Engineer: The target is a DUF3224 domain-containing protein from Hyphomicrobiales: MTLYRYHLEFDGKVSPQDDMGEQMGIEAEAKVGPGFDAAIGAEGTTAKFACLVMNDMDGSFTLQGEVTLAGGTLAVSTYRPSSLEESPDTTIQHGTAECRIDSGTGSFSGASGIVTFNFTVDEDARFTDLQTGLIFIG

The starting nanobody, numbered sequentially: DVQLQESGGGLVQAGGSLRLSCAASGSLDDALAVGWWRQAPGKEREFVARIIPRRIKFLADSVKGRFTISIDSAENTLALQMNRLKPEDTAVYYCFAYYRDEYWGQGTQVTVSS

Folding the sequences together gives this model.
């Protein structure tokens, strides 16, 4: 069994996918730093994250998305309640999400594991996420 | 049920400013979405501005840079600041809030004269 690990800082934007904001889209990118496996990416390569967020009336949400790394993609979805709350800076909301790896492609074929999000969204819809992943193959 | 009531509409000259306000009986901070739509005579109702999820602000392209949307949590009111108004901004402006269902105000008329 092979284990890949990553931690990446994604920056991007949130956009509404319907009139009421029940569905939101996120598209973001990260630059890969030094010291990761080639399947994660060489230093300076671009990783991508895109997802659909489904907001609930109680302020929680679910997420279904895709992480694109040098070696392939990971399909991810929330498996626990997530949160989005006002931060101590009232112009910034912050939150967390825990996602299961549902499947992968390329180097990540047969992948399972967890991706976690620790993120902010500001009033201009800027998204910043300290994302970590544990990817198990085999 | 949530009750919404707009105020601040009226007649203004082109280039002028107006501030619309919407008082709500339920907490606006608890809504999934709050915002403003407008309808001119003979036209479909169109999006103007909204806040979702609770703090992210989106404005229609036609009003970006001219209109500002905000919530006053202390007064529990939703505001729309409209600057550099144009005749094409003439419409009835509706406040809305979304919790489990959509709630709409009665509308307030904004008329922008040349």
């Amino acid at each position: 069994m092979t284990l890949y690990r990553y931690h990446l800082e994604f920056d991007g934007k949130v956009s509404p996918q319907d009139d009421m904001g029940e569905q939101m889209g996120i598209e973001a990118e990260a630059k890969v730093g030094p010291g990761f496996d080639a399947a994660i990416g060489a230093e300076g390569t671009t990783a991508k994250f895109a997802c659909l967020v489904m907001n609930d009336m109680d302020g929680s949400f679910t997420l279904q998305g895709e992480v694109t790394l040098a070696g392939g993609t990971l399909a991810v979805s929330t498996y626990r309640p997530s949160s989005l709350e006002e931060s101590p800076d009232t112009t910034i909301q912050h939150g967390t999400a825990e996602c299961r790896i549902d499947s992968g492609t390329g180097s990540f074929s047969g992948a399972s594991g967890i991706v976690t999000f620790n993120f902010t969204v500001d009033e201009d819809a800027r998204f910043t996420d300290l994302q970590t992943g544990l990817i198990f193959i085999g | 049920d949530v009750q919404l009531q707009e105020s601040g509409g009226g007649l203004v000259q082109a280039g002028g400013s107006l501030r619309l306000s919407c008082a709500a009986s339920g907490s606006l901070d608890d809504a999934l979405a709050v915002g403003w739509w407008r309808q001119a005579p003979g036209k479909e109702r169109e999006f103007v501005a909204r806040i979702i999820p609770r703090r992210i602000k989106f404005l229609a392209d036609s009003v970006k840079g001219r209109f500002t949307i905000s919530i006053d949590s202390a007064e529990n009111t939703l505001a729309l600041q409209m600057n550099r108004l144009k005749p094409e901004d003439t419409a009835v402006y509706y406040c809305f809030a979304y919790y489990r269902d959509e709630y709409w105000g009665q509308g307030t008329q904004v008329t922008v004269s040349s």

Analyst: Every structure and outcome here is a computed prediction, with no binding measurements behind it.

Engineer: What is the expected outcome of D29→Y/R100→G relative to the starting design?

Analyst: Likely improved, so this variant becomes the incumbent. In CDR1, Y29 grazes the target's E86, where aspartate had no steady contact. In CDR3, position 100 only brushes the target's M57 either way. The binder's L32 also gains contact with the target's G21, but these small shifts single out neither substitution.

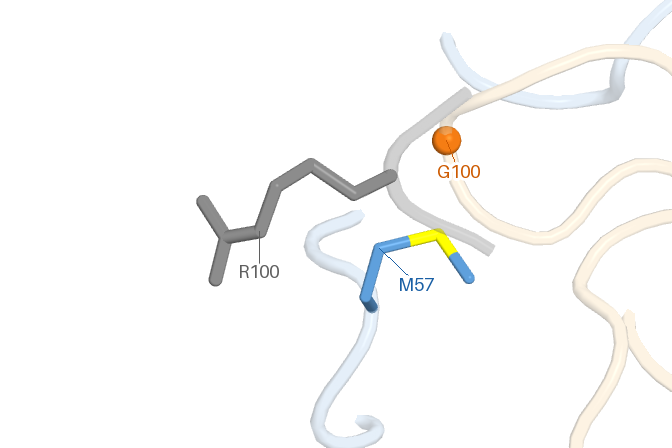
R100→G beside the target's M57, with the old side chain gray, the new one orange and target residues blue. Throughout, dashed lines are the polar contacts of just the one model drawn; the description keeps to bonds found in a majority of the models.

Engineer: What happens to affinity with A33→L/I52→T?

Analyst: Predicted affinity falls sharply, and no reliable binding pose emerges. A33 in CDR1 rests against the target's M20, and I52 in CDR2 against its P16, G21 and M24. Leucine may crowd the first site, or the smaller, polar threonine may cover the second poorly.

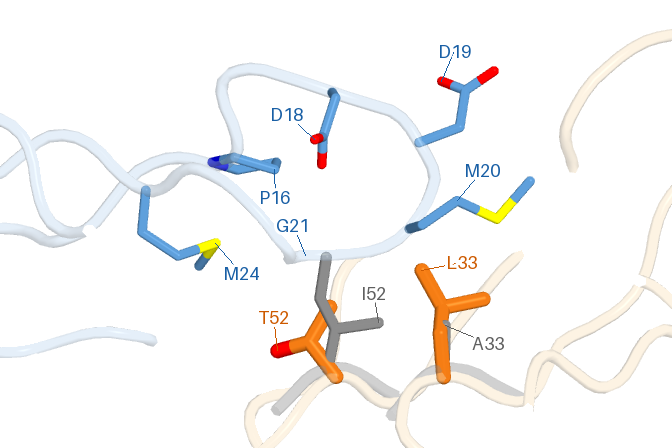
A33→L/I52→T laid onto the incumbent's pose, near the target's P16, M20, G21 and M24.

Engineer: Is L32→F/R55→A a gain or a loss?

Analyst: Seemingly a large loss, with no dependable pose predicted. L32 in CDR1 lies against the target's M20, G21, E22 and M57, where a rigid ring may not fit. Alanine also cannot make the salt bridge that R55 in CDR2 forms with the target's E86. Either could be responsible.

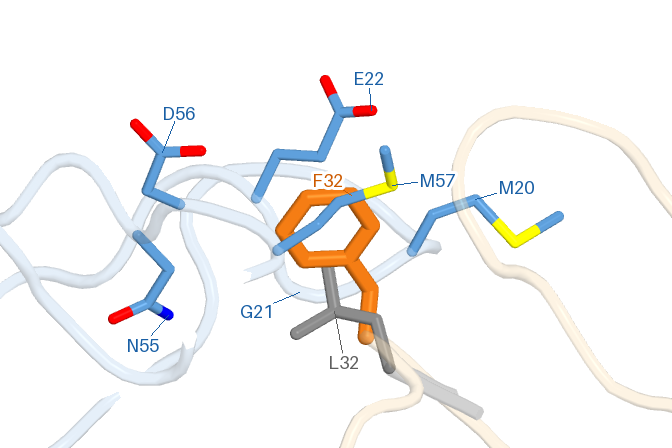
L32→F among the target's M20, G21, E22 and M57.

Engineer: Can F96→L/Y99→R out-bind the incumbent?

Analyst: Yes, it is predicted to, and it takes over. Both CDR3 positions keep their target partners: 96 stays against M20, and 99 just skims M57. Elsewhere, the binder's R55 gains a hydrogen bond to the target's T90 backbone and its R50 meets the target's P16, while L32 and I52 leave the target's G21. The nanobody may seat slightly differently, though which substitution drives that is unclear.

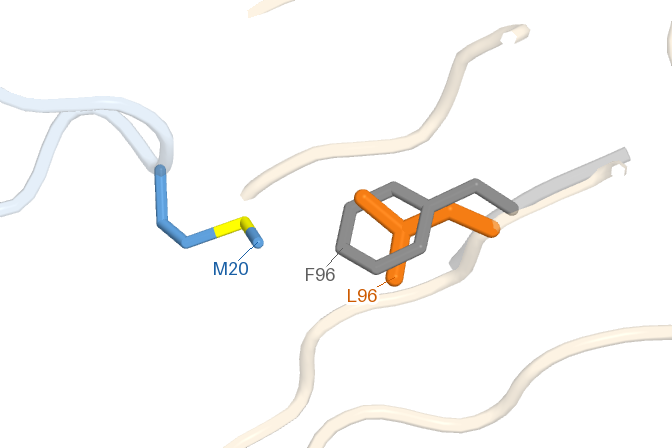
F96→L next to the target's M20.

Engineer: How is L32→M/K57→N expected to compare?

Analyst: Likely impaired. Methionine spreads further than leucine, adding the target's M20, G21 and D56. In CDR2, N57 keeps the backbone hydrogen bond to the target's E123 but loses lysine's salt bridge to it, and R55 loses its bond to the target's T90. Those polar losses may outweigh the broader contact.

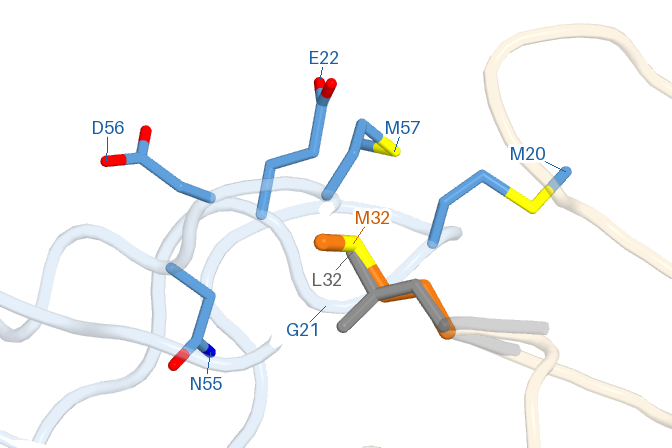
L32→M beside the target's M20, E22, N55 and M57.

Engineer: What does I56→K do to affinity?

Analyst: Predicted affinity drops steeply, and the pose becomes uncertain. I56 in CDR2 sits against the target's V121 and A125. That nonpolar patch probably cannot compensate a charged group for the water it must shed.

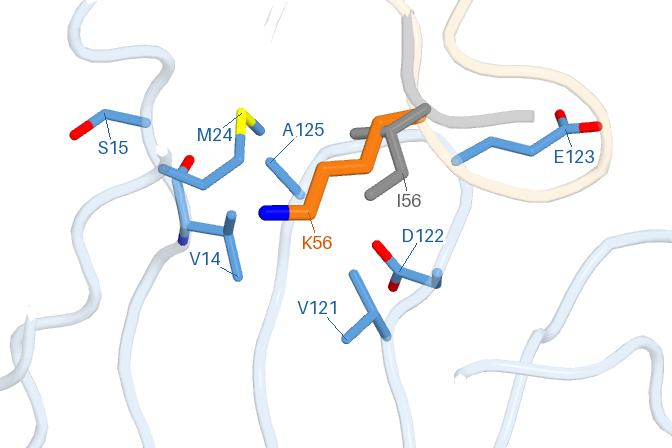
I56→K laid onto the incumbent's pose, near the target's V121, E123 and A125.

Engineer: Gain or loss for R50→L/F58→V?

Analyst: A large predicted loss. In CDR2, R50 contacts the target's P16 and D19 and hydrogen-bonds to the D19 backbone, whereas leucine touches only the target's M20. F58 covers the target's P16, M24 and A125, which valine seems too short to reach. The binder's P53 and R55 also lose hydrogen bonds to the target, so the disruption spreads.

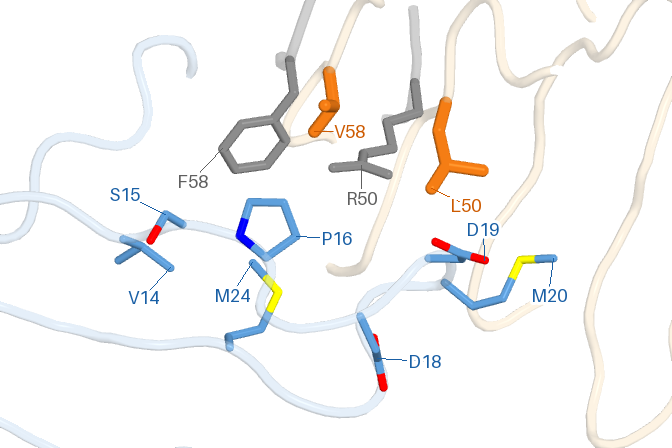
R50→L/F58→V facing the target's P16, D19, M20 and M24.

Engineer: Can R55→F/F58→I beat the incumbent?

Analyst: No, it is predicted to fall short. F55 lies against the target's Q93 and D122, but gives up arginine's salt bridge to E86 and hydrogen bond to T90. I58, like valine, finds no lasting contact. That suggests 58 needs the ring's reach, although neither substitution there appears alone.

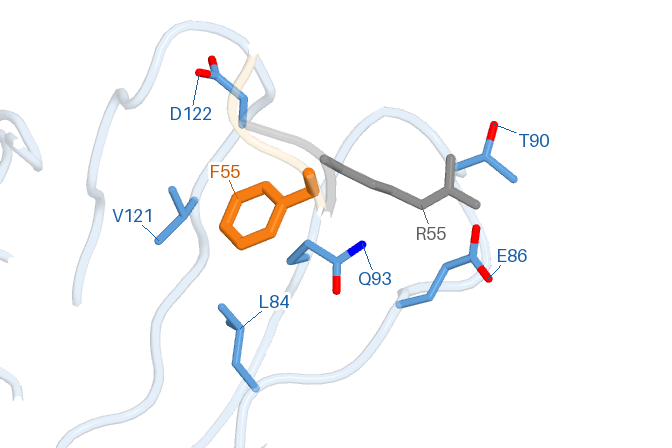
R55→F near the target's E86, T90, Q93 and D122.

Engineer: What is the expected outcome of L32→G/I52→F?

Analyst: Likely badly impaired, with no trustworthy pose. Glycine removes the side chain that meets the target's E22, N55 and M57. Phenylalanine may be too bulky for the space isoleucine fills among the target's P16, M20 and M24. The effects cannot be separated.

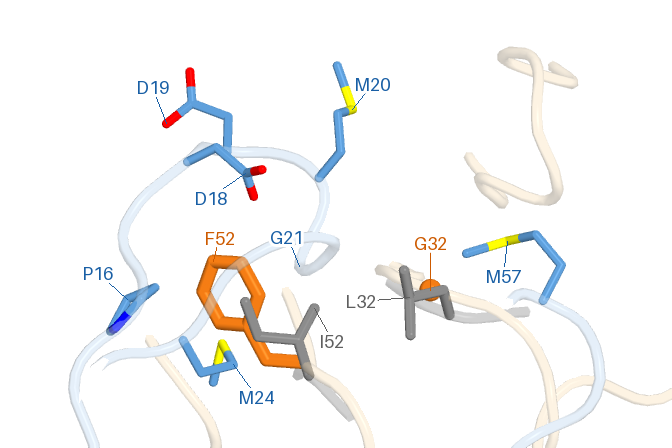
L32→G/I52→F with the target's P16, M20, M24 and M57.

Engineer: What happens to affinity when P53→K is introduced?

Analyst: Predicted affinity rises, making this the incumbent. Proline in CDR2 touches the target's L84 and hydrogen-bonds through its backbone to the target's Q93. Lysine keeps both and adds hydrogen bonds to the target's N55 and G59 backbone. Its long chain, ending in a donor, plausibly reaches acceptors that proline leaves unused.

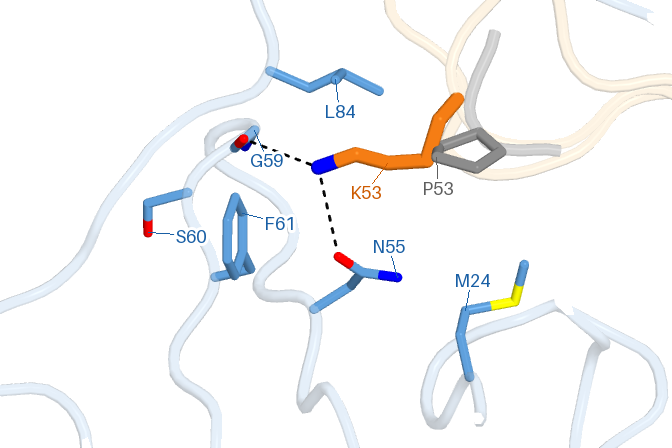
P53→K beside the target's N55, G59 and L84.

Engineer: Is Y29→D/R99→Y a gain or a loss?

Analyst: Seemingly neither; the prediction is a wash, and the incumbent stays. Both substitutions restore starting residues. Position 29 loses its glancing contact with the target's E86, and 99 still only brushes the target's M57. This hints that G100 and L96 matter more in the earlier gains, without proving it.

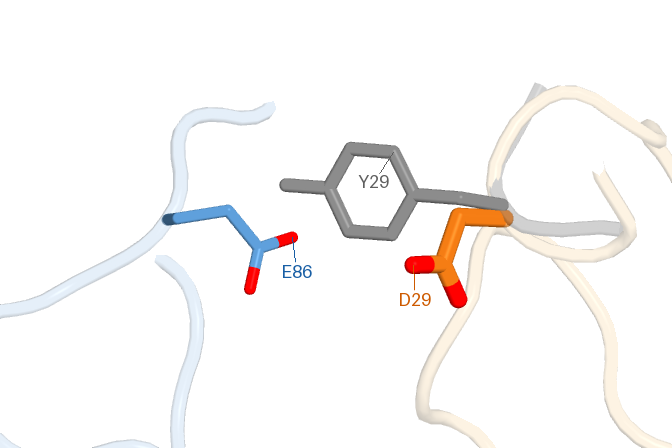
Y29→D near the target's E86.

Engineer: Can L32→I/R54→G out-bind the incumbent?

Analyst: No, it falls far short in the prediction. I32 keeps the target's E22 and M57 but misses N55. R54 in CDR2 only grazes the target's E86 and Q93, and glycine holds neither. The binder's R55 also slips off the target's T90, and Y98 off its M57. These modest changes hardly explain so large a drop; glycine may loosen the loop.

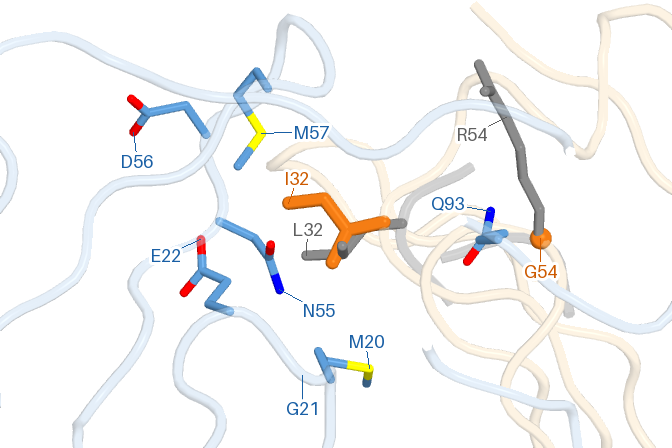
L32→I/R54→G with the target's E22, N55, M57 and Q93.

Engineer: How is I52→L/I56→R expected to fare?

Analyst: Likely much impaired, without a credible pose. Arginine, like lysine, brings charge to the target's V121 and A125, which could be enough. Whether leucine can replace I52 against the target's P16, G21 and M24 remains open.

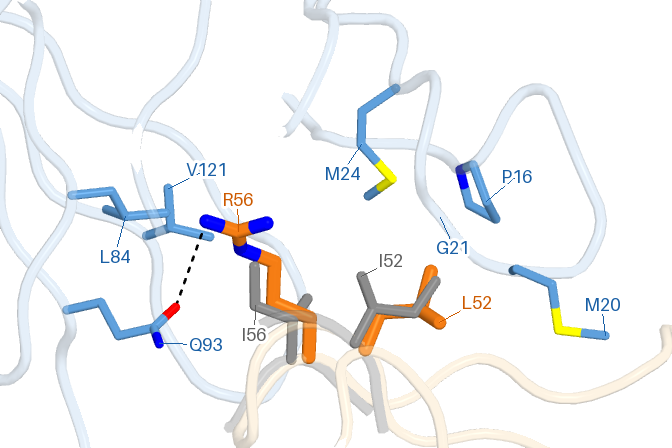
I52→L/I56→R near the target's P16, M24 and V121.

Engineer: What does I56→L do to affinity?

Analyst: Predicted affinity falls. Leucine keeps the target's V121 but loses A125, and the binder's F58 loses the target's S15. Since leucine matches isoleucine in size and is similarly nonpolar, shape appears to matter too.

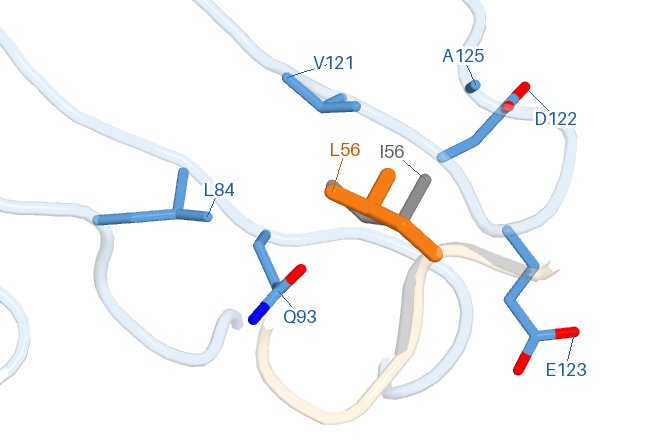
I56→L beside the target's V121 and A125.

Engineer: Is Y29→N/I56→M a gain or a loss?

Analyst: A predicted wash, so the incumbent stays. N29 has no stable contact. M56 keeps the target's V121 and A125 and adds its V14 and M24, perhaps because a flexible chain adapts where leucine cannot. The binder's R54 gains a salt bridge to the target's E86, while F58 again loses S15.

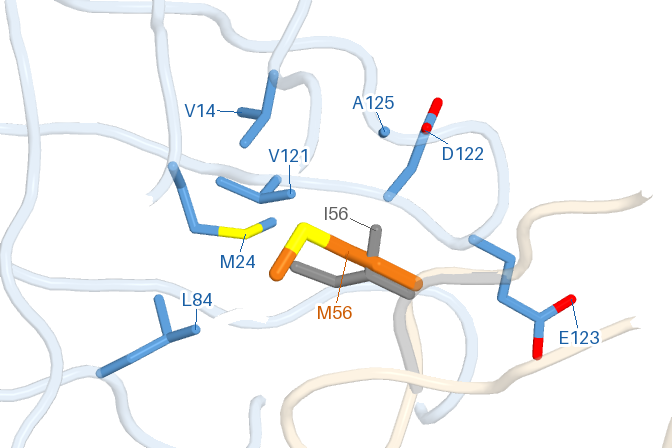
I56→M among the target's V14, M24, V121 and A125.

Engineer: Which design is best overall?

Analyst: The one carrying D29→Y/P53→K/F96→L/Y99→R/R100→G. It is predicted to bind far better than the start, with a confidently modelled interface: DVQLQESGGGLVQAGGSLRLSCAASGSLYDALAVGWWRQAPGKEREFVARIIKRRIKFLADSVKGRFTISIDSAENTLALQMNRLKPEDTAVYYCLAYRGDEYWGQGTQVTVSS

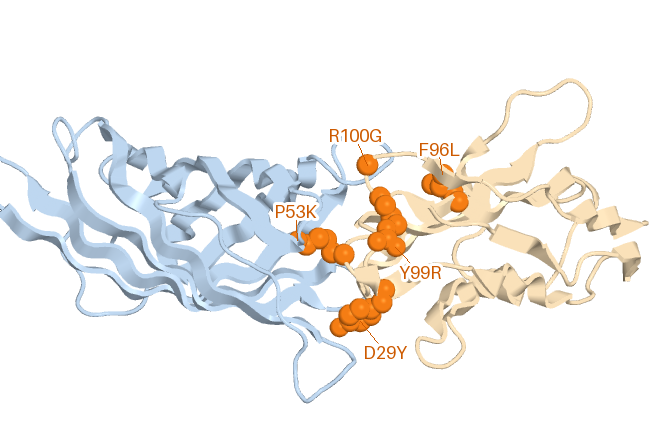
The final complex, with the target pale blue, the binder pale orange and side chains that differ from the start as orange spheres.

Engineer: What does this target want from a binder?

Analyst: The predictions favor a CDR2 that combines long, positive side chains with well-fitted nonpolar ones. R50, R55 and K57 pair with the target's D19, E86 and E123, respectively, and K53 hydrogen-bonds to its N55 and G59. I52 and F58 cover the target's P16 and M24. Position 56 favors isoleucine, or perhaps methionine, against the target's V121 and A125.

Outside CDR2, the binder's A33, L96, Y98 and E102 surround the target's M20, with Y98 also hydrogen-bonding to E22, and L32 lies against the target's E22, N55 and M57. Positions 29 and 99 look tolerant.

The predictions most clearly disfavor positive charge or leucine at 56. They also argue against removing the salt bridges, shrinking F58 or replacing L32 or I52, though that evidence comes only from paired substitutions.